Substitutions in a nanobody designed against bacterial ribosomal protein uL22

The target was the bacterial large ribosomal subunit protein uL22: MEVQAITRYARMSPKKMREVARTIQGRKAPEAVDLLGIIPRKSARLIAKTLKSAIANAENNANLSADSLVVKTAVIENGPVLKRFKAAAKGSAAPRRKKMSHIRIVLADGNN

The starting nanobody, numbered sequentially along its chain, was: QVQLVETGGGLVQAGGSLRLSCATSGFISDYNIMGWYRQAPGKERELVASILSDGFTIYADSVKGRFTISRDNAKNTISLEMNSLKPDDTAVYYCNIILRGGYGEQNWGQGTQVTVSS

Computed backbone of the complex, before any changes:
Amino acid sequence: MEVQAITRYARMSPKKMREVARTIQGRKAPEAVDLLGIIPRKSARLIAKTLKSAIANAENNANLSADSLVVKTAVIENGPVLKRFKAAAKGSAAPRRKKMSHIRIVLADGNN
Amino acid sequence: QVQLVETGGGLVQAGGSLRLSCATSGFISDYNIMGWYRQAPGKERELVASILSDGFTIYADSVKGRFTISRDNAKNTISLEMNSLKPDDTAVYYCNIILRGGYGEQNWGQGTQVTVSS
Repeated sequence: MEVQAITRYARMSPKKMREVARTIQGRKAPEAVDLLGIIPRKSARLIAKTLKSAIANAENNANLSADSLVVKTAVIENGPVLKRFKAAAKGSAAPRRKKMSHIRIVLADGNN
Repeated sequence: QVQLVETGGGLVQAGGSLRLSCATSGFISDYNIMGWYRQAPGKERELVASILSDGFTIYADSVKGRFTISRDNAKNTISLEMNSLKPDDTAVYYCNIILRGGYGEQNWGQGTQVTVSS
């Protein structure tokens, strides 16, 4: 039994998101929540939100206990890249790129 | 209740080293996350280093390459080796654990003072 949650258009680059996402791959869901809670990065807070949604989906829609869930998949997909401009020191605009991410968390019941 | 007792704090000159140790009343095998935090006067408590049950480590950027967290299952202790100390490292250092199945509840020691003189 697999249950998922997806967060689209997260305001964080895929590279930064993947650094954190790989830390929870294969972990028991409650232990992954604990880990994300102590990582002092915005990417950890964003991934934790999606993970908690996946746990709630499993509890509410599939009647699974959080204690039985394992993070089967924690994948970061590239979102759009937005081109932004900010004032530069000489009064000219400097280009900025704002990368976005999609977060997909799949939980599986480790107890069958 | 898990009890945590930090030792090894003290006064040291800049560039020096200290080793903090944390004795625990519980078994390290029961812990999900073990770590060290610090709090300087007027600042928020911040993560210094953590080690997970599988050996995965996390370090604050400010201490990478200078500090090493370790655990000793036989002695049931959690250690922080601090090298190349700077005055900015001056703080109270706290041992911290999160139990498996503890719902993220952090358990704190009393803290040990580390003072780095210039």

All structures and effects described here were predicted by computation and may not reflect real binding.

The N32K mutant tried here also changed CDR3, making it N32->K + Y103->K, and it was modelled as a much weaker binder than the starting design. In CDR1, N32 had rested on target E31 and hydrogen-bonded to D34, while K32 formed a salt bridge with D34. Y103 had brushed target D34 and D67, but K103 held no steady contact. Binder I33 lost target L35, I98 lost D34, and I58 moved from I39 to L35. The new charge pair apparently could not offset this disturbed packing. The starting design remained the incumbent, the best so far.

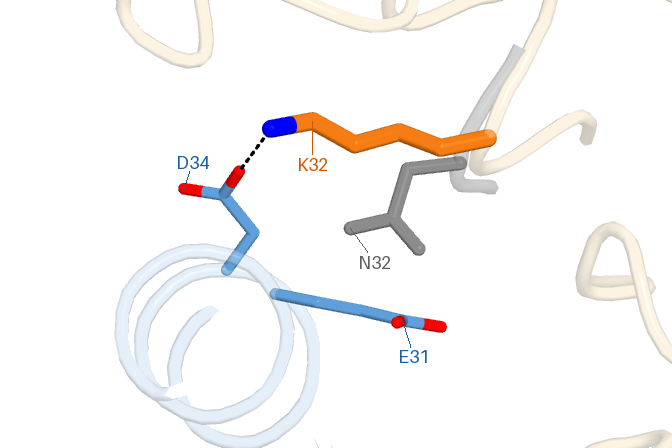
N32->K beside target E31 and D34, with the old side chain gray, the new one orange and target residues blue. Here and below, any dashes link polar atoms that lie close in one sampled model; only those that persist from model to model count as bonds in the text.

Compared with the incumbent, I33->F + I58->L showed a large predicted loss of affinity. I33 in CDR1 had packed against target D34, L35 and I38 on a helix, and I58 in CDR2 against I39 in the following loop. The mutant could not be placed reliably, so its contacts were unknown. A phenyl ring may have been too bulky at 33, though the altered branching at 58 could also have mattered.

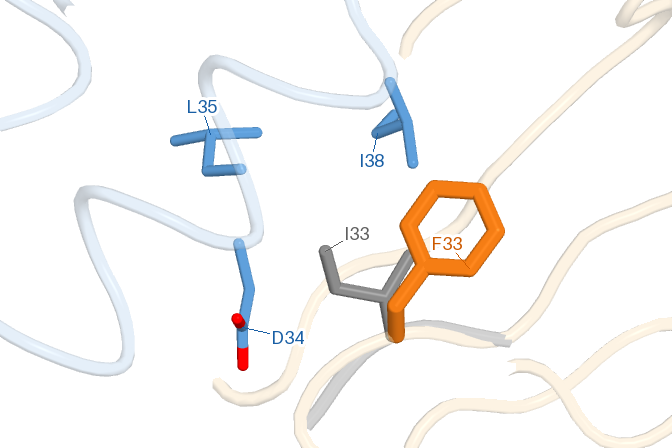
I33->F, laid onto the earlier pose, with target D34, L35 and I38.

The CDR2 mutant S50->D + L52->F was dropped, with far poorer predicted binding. Binder S50 had grazed target I38, and L52 had packed on L35. No trustworthy pose emerged. Burying a carboxylate beside a hydrophobic residue is generally costly, and the larger ring may have fitted poorly too.

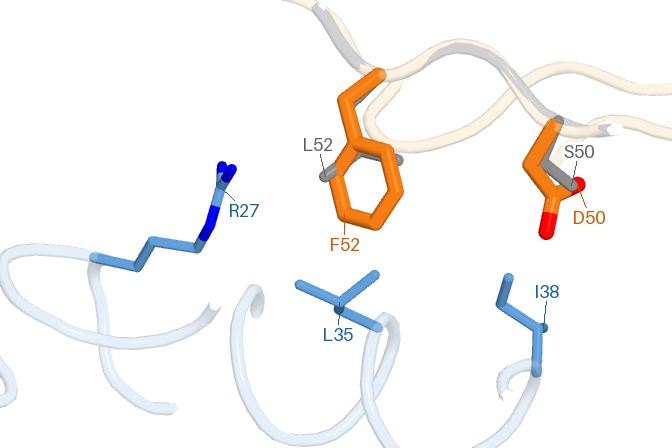
S50->D + L52->F, laid onto the earlier pose, with target R27, L35 and I38.

There was reason to expect that F56->H + G104->H would greatly weaken binding. F56 in CDR2 had lain against target T23, and G104 in CDR3 had made a backbone hydrogen bond to D34. The mutant's placement was uncertain. Histidine is more polar than phenylalanine and may have packed less well at 56, but its effect at 104 could not be separated out.

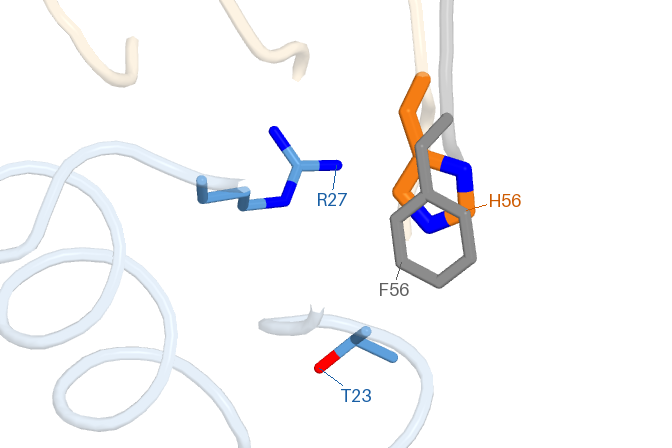
F56->H near target T23 and R27.

For predicted binding, D54->E + R100->M was strongly detrimental. Both original residues had formed salt bridges, D54 in CDR2 with target R27 and R100 in CDR3 with target E31. Glutamate kept the charge but lengthened the reach, while methionine removed the charge altogether. Without a dependable pose, disrupted charge pairing remained only a plausible explanation.

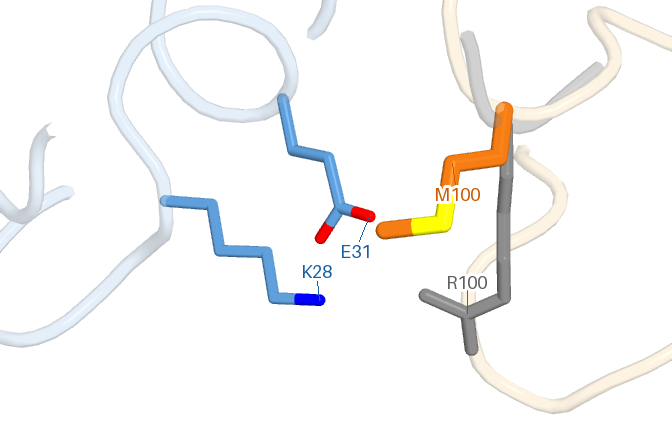
R100->M, laid onto the earlier pose, near target K28 and E31.

With L52->I + F56->M, affinity was predicted to rise, and this mutant became the incumbent. I52 packed on target L35 as leucine had. M56 kept the contact with target T23 and also reached L35, suggesting that a flexible hydrophobic chain suited this surface better than a rigid ring. The gain came despite the loss of binder N32's hydrogen bond to D34, and could not be credited to either substitution alone.

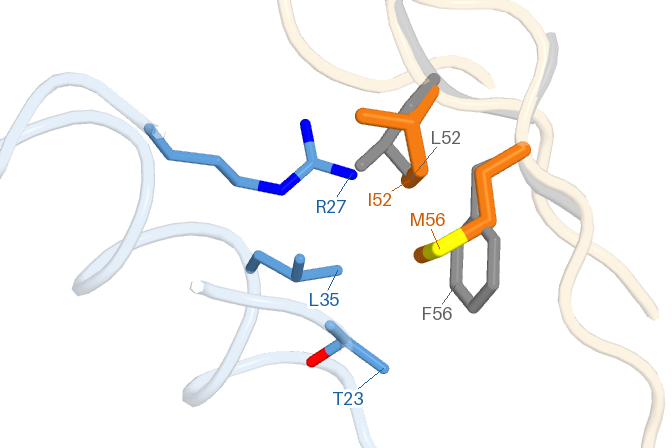
L52->I + F56->M with target T23, R27 and L35.

The R100->K + G104->R mutant, modelled with the target, appeared to be a stronger binder. K100 only grazed target E31, giving up arginine's salt bridge, and R104 kept glycine's backbone hydrogen bond to D34. The new contacts arose between them in CDR3: binder G101 made a backbone hydrogen bond to E31, and Y103 packed on target P30 and V33. The loop seemed to have settled more closely against the helix. Both substitutions were carried forward in the new incumbent.

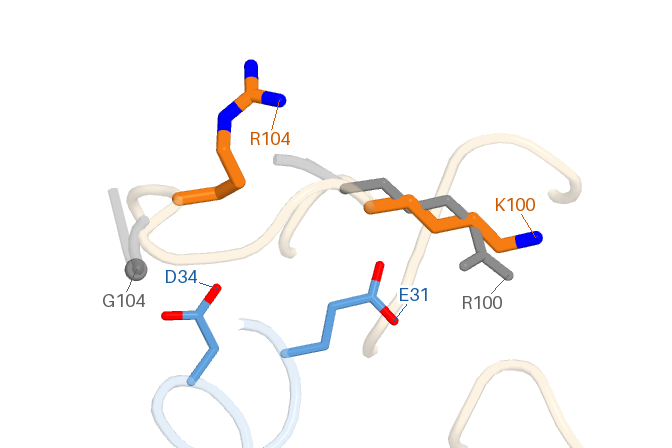
R100->K + G104->R with target E31 and D34.

Against this incumbent, Y103->Q + Q106->L showed a steep fall in computed affinity. Binder Y103 had packed on target P30 and V33 and bonded to D34 through its backbone, whereas Q106 had merely brushed I38. The mutant had no reliable pose. Losing the ring was the likelier cause, since glutamine offers little flat surface for proline and valine to rest against.

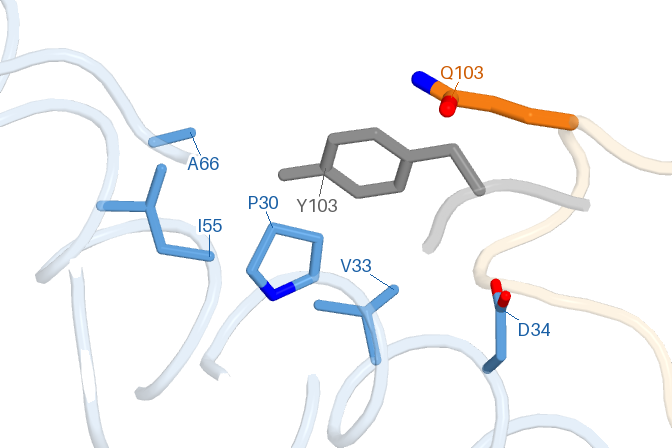
Y103->Q, laid onto the earlier pose, with target P30, V33, D34, I55 and A66.

The I52->F + R104->G mutant was set aside, as it was predicted to bind much worse. F52 touched target I38 as well as L35, and G104 retained the backbone bond to D34. However, binder G101 lost its bond to E31, and Y103 came off P30 and V33. These contacts had arrived with R104, hinting that arginine helped shape the loop, although the ring at 52 might also have displaced it.

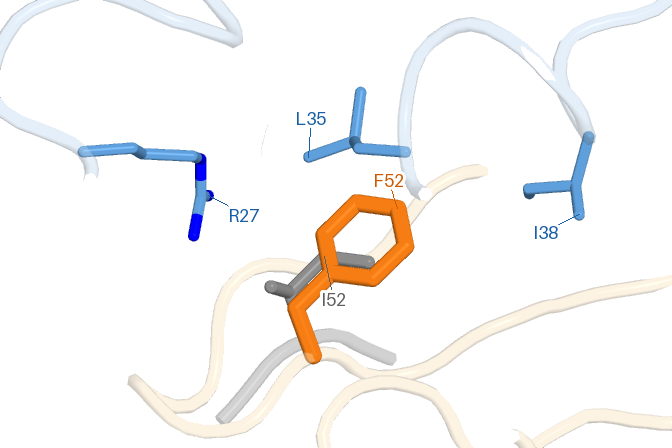
I52->F with target R27, L35 and I38.

G102->T + R104->W was expected to make binding far weaker. Binder G102 had lain lightly against target P30, E31 and D34, next to the loop's backbone bonds, including R104's to D34. No convincing pose was found. Branched threonine may have restricted a turn that needed glycine's flexibility, while tryptophan replaced a positive charge near an acidic surface with a large rigid ring.

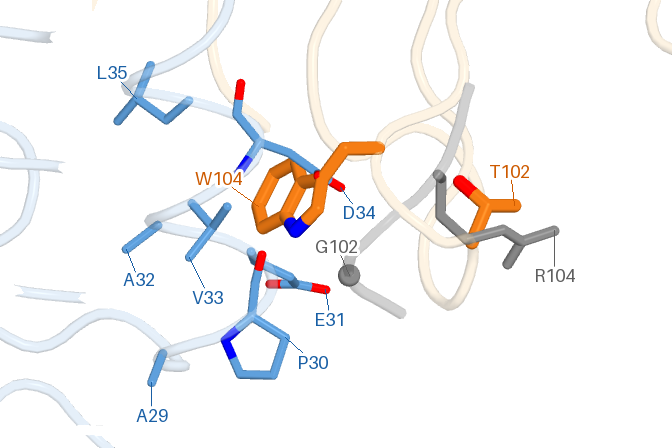
G102->T + R104->W, laid onto the earlier pose, beside target A29 through L35.

M56->S + G102->R was markedly harmful to modelled binding. Binder S56 was too short to keep methionine's packing on target T23 and L35, and only skimmed R27. R102 reached target D67, packing on it and forming a salt bridge, but binder Y103 lost its backbone bond to D34. A peripheral charge pair seemed a poor exchange for those contacts.

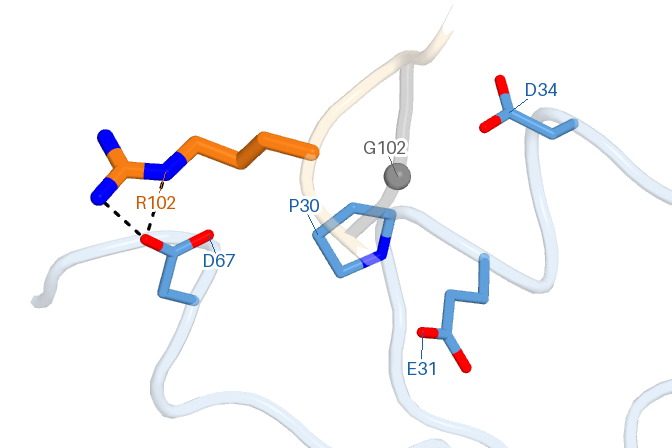
G102->R with target P30, E31, D34 and D67.

With I52->L + R104->K, affinity was predicted to fall sharply. L52 still packed on target L35, and binder N32 regained its hydrogen bond to D34. Yet K104 made no steady contact, and binder G101 lost its bond to E31. Positive charge alone at 104 thus seemed insufficient to hold the loop, though the reversion at 52 may have contributed.

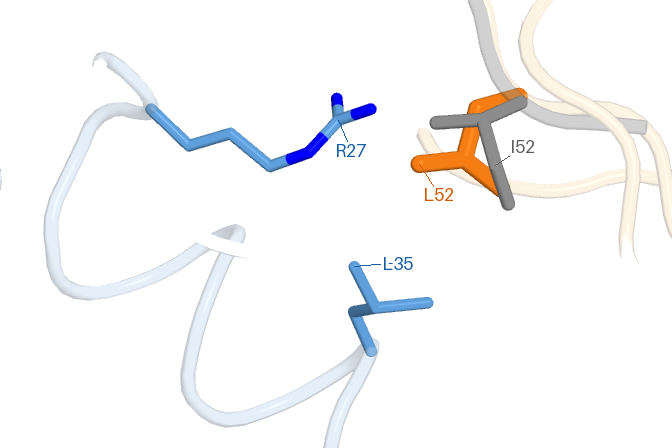
I52->L with target R27 and L35.

The G102->R + Q106->N mutant emerged from modelling as a much weaker binder. R102 again packed on target D67 and formed a salt bridge, while the shorter N106 lost glutamine's faint touch on I38. Binder Y103 lost both its packing on P30 and its backbone bond to D34. That bond had also broken with R102 before, suggesting that reaching for D67 pulled the loop out of position.

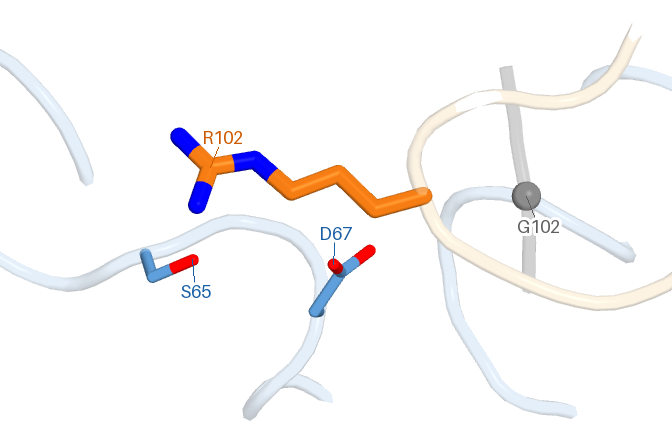
G102->R near target S65 and D67, with the old binder laid onto the new pose.

Relative to the incumbent, I33->Y + G102->R showed a large loss of predicted affinity. Binder I33 had sat against target D34, L35 and I38, with G102 close to the start of that helix. As with phenylalanine at 33, the pose was unreliable. Crowding by the ring was plausible, but R102 had already appeared in much poorer mutants.

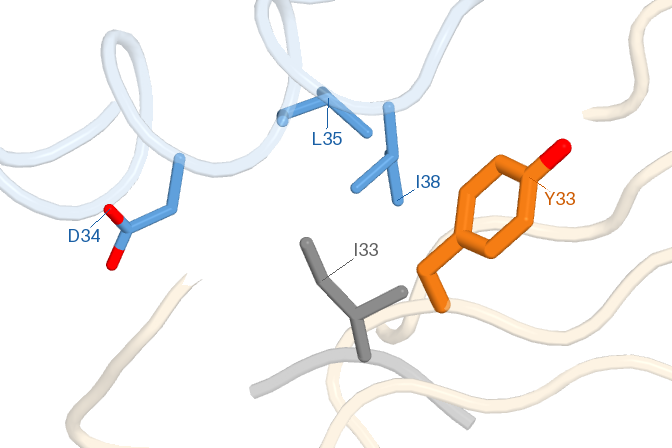
I33->Y with target D34, L35 and I38.

The I98->L + R104->K mutant was discarded, its computed binding being far worse. In CDR3, L98 packed on target D34 as isoleucine had, but K104 only grazed it. The backbone bonds from binder G101 to E31 and from Y103 to D34 both disappeared. This repeated trouble with lysine supported a role for arginine in seating the loop.

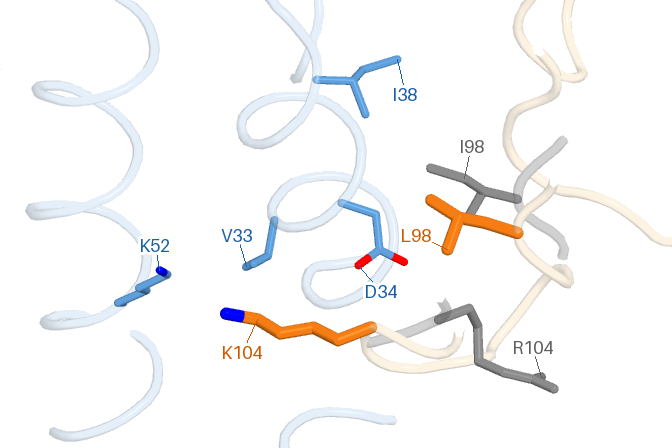
I98->L + R104->K with target V33, D34, I38 and K52.

There were grounds to expect much weaker binding from I98->P + G102->D. Binder I98 had packed on target D34, and G102 had skimmed P30, E31 and D34. The mutant could not be positioned with confidence. Proline may have distorted the base of CDR3, and aspartate would have brought a negative charge close to the target's acidic side chains.

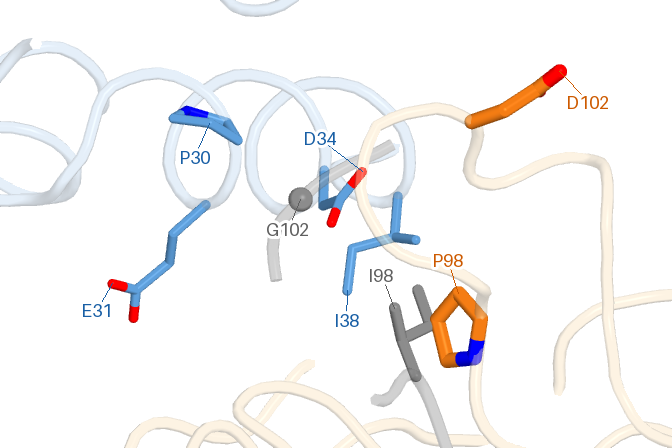
I98->P + G102->D with target P30, E31, D34 and I38.

The best design overall carried L52->I + F56->M + R100->K + G104->R. It was predicted to bind far better than the start, with a confidently modelled interface.

Its sequence was: QVQLVETGGGLVQAGGSLRLSCATSGFISDYNIMGWYRQAPGKERELVASIISDGMTIYADSVKGRFTISRDNAKNTISLEMNSLKPDDTAVYYCNIILKGGYREQNWGQGTQVTVSS

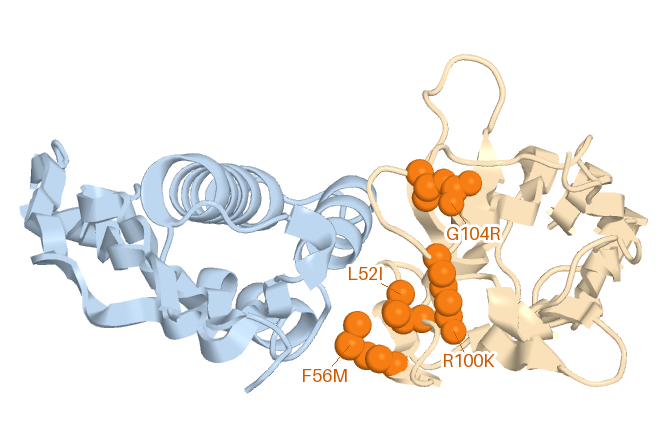
The final complex, with the target pale blue, the binder pale orange and the substituted side chains as orange spheres.

The predictions favored a binder that covered the target's helical stretch from P30 to I38 with well-fitted hydrophobic side chains and backbone hydrogen bonds. Aliphatic binder residues did much of the packing: I33 on D34, L35 and I38, I52 on L35, M56 on T23 and L35, and I98 on D34. Binder N32 rested on E31, while I58 and framework L47 covered target I39 and P40. At the edges, binder D54 and framework D61 supplied negative charges for target R27 and R41.

In CDR3, the favored arrangement had glycine at 102, a tyrosine ring at 103 against target P30 and V33, and arginine at 104, accompanied by lysine at 100. The backbone then bonded to target E31 from G101, and to D34 from Y103 and R104. Because substitutions always came in pairs, individual preferences remained inferences. With that caveat, the predictions argued against aromatic rings at binder positions 33 and 52, polar residues at 56, replacing G102, Y103 or R104, and gaining a salt bridge at the expense of packing or the loop's backbone bonds.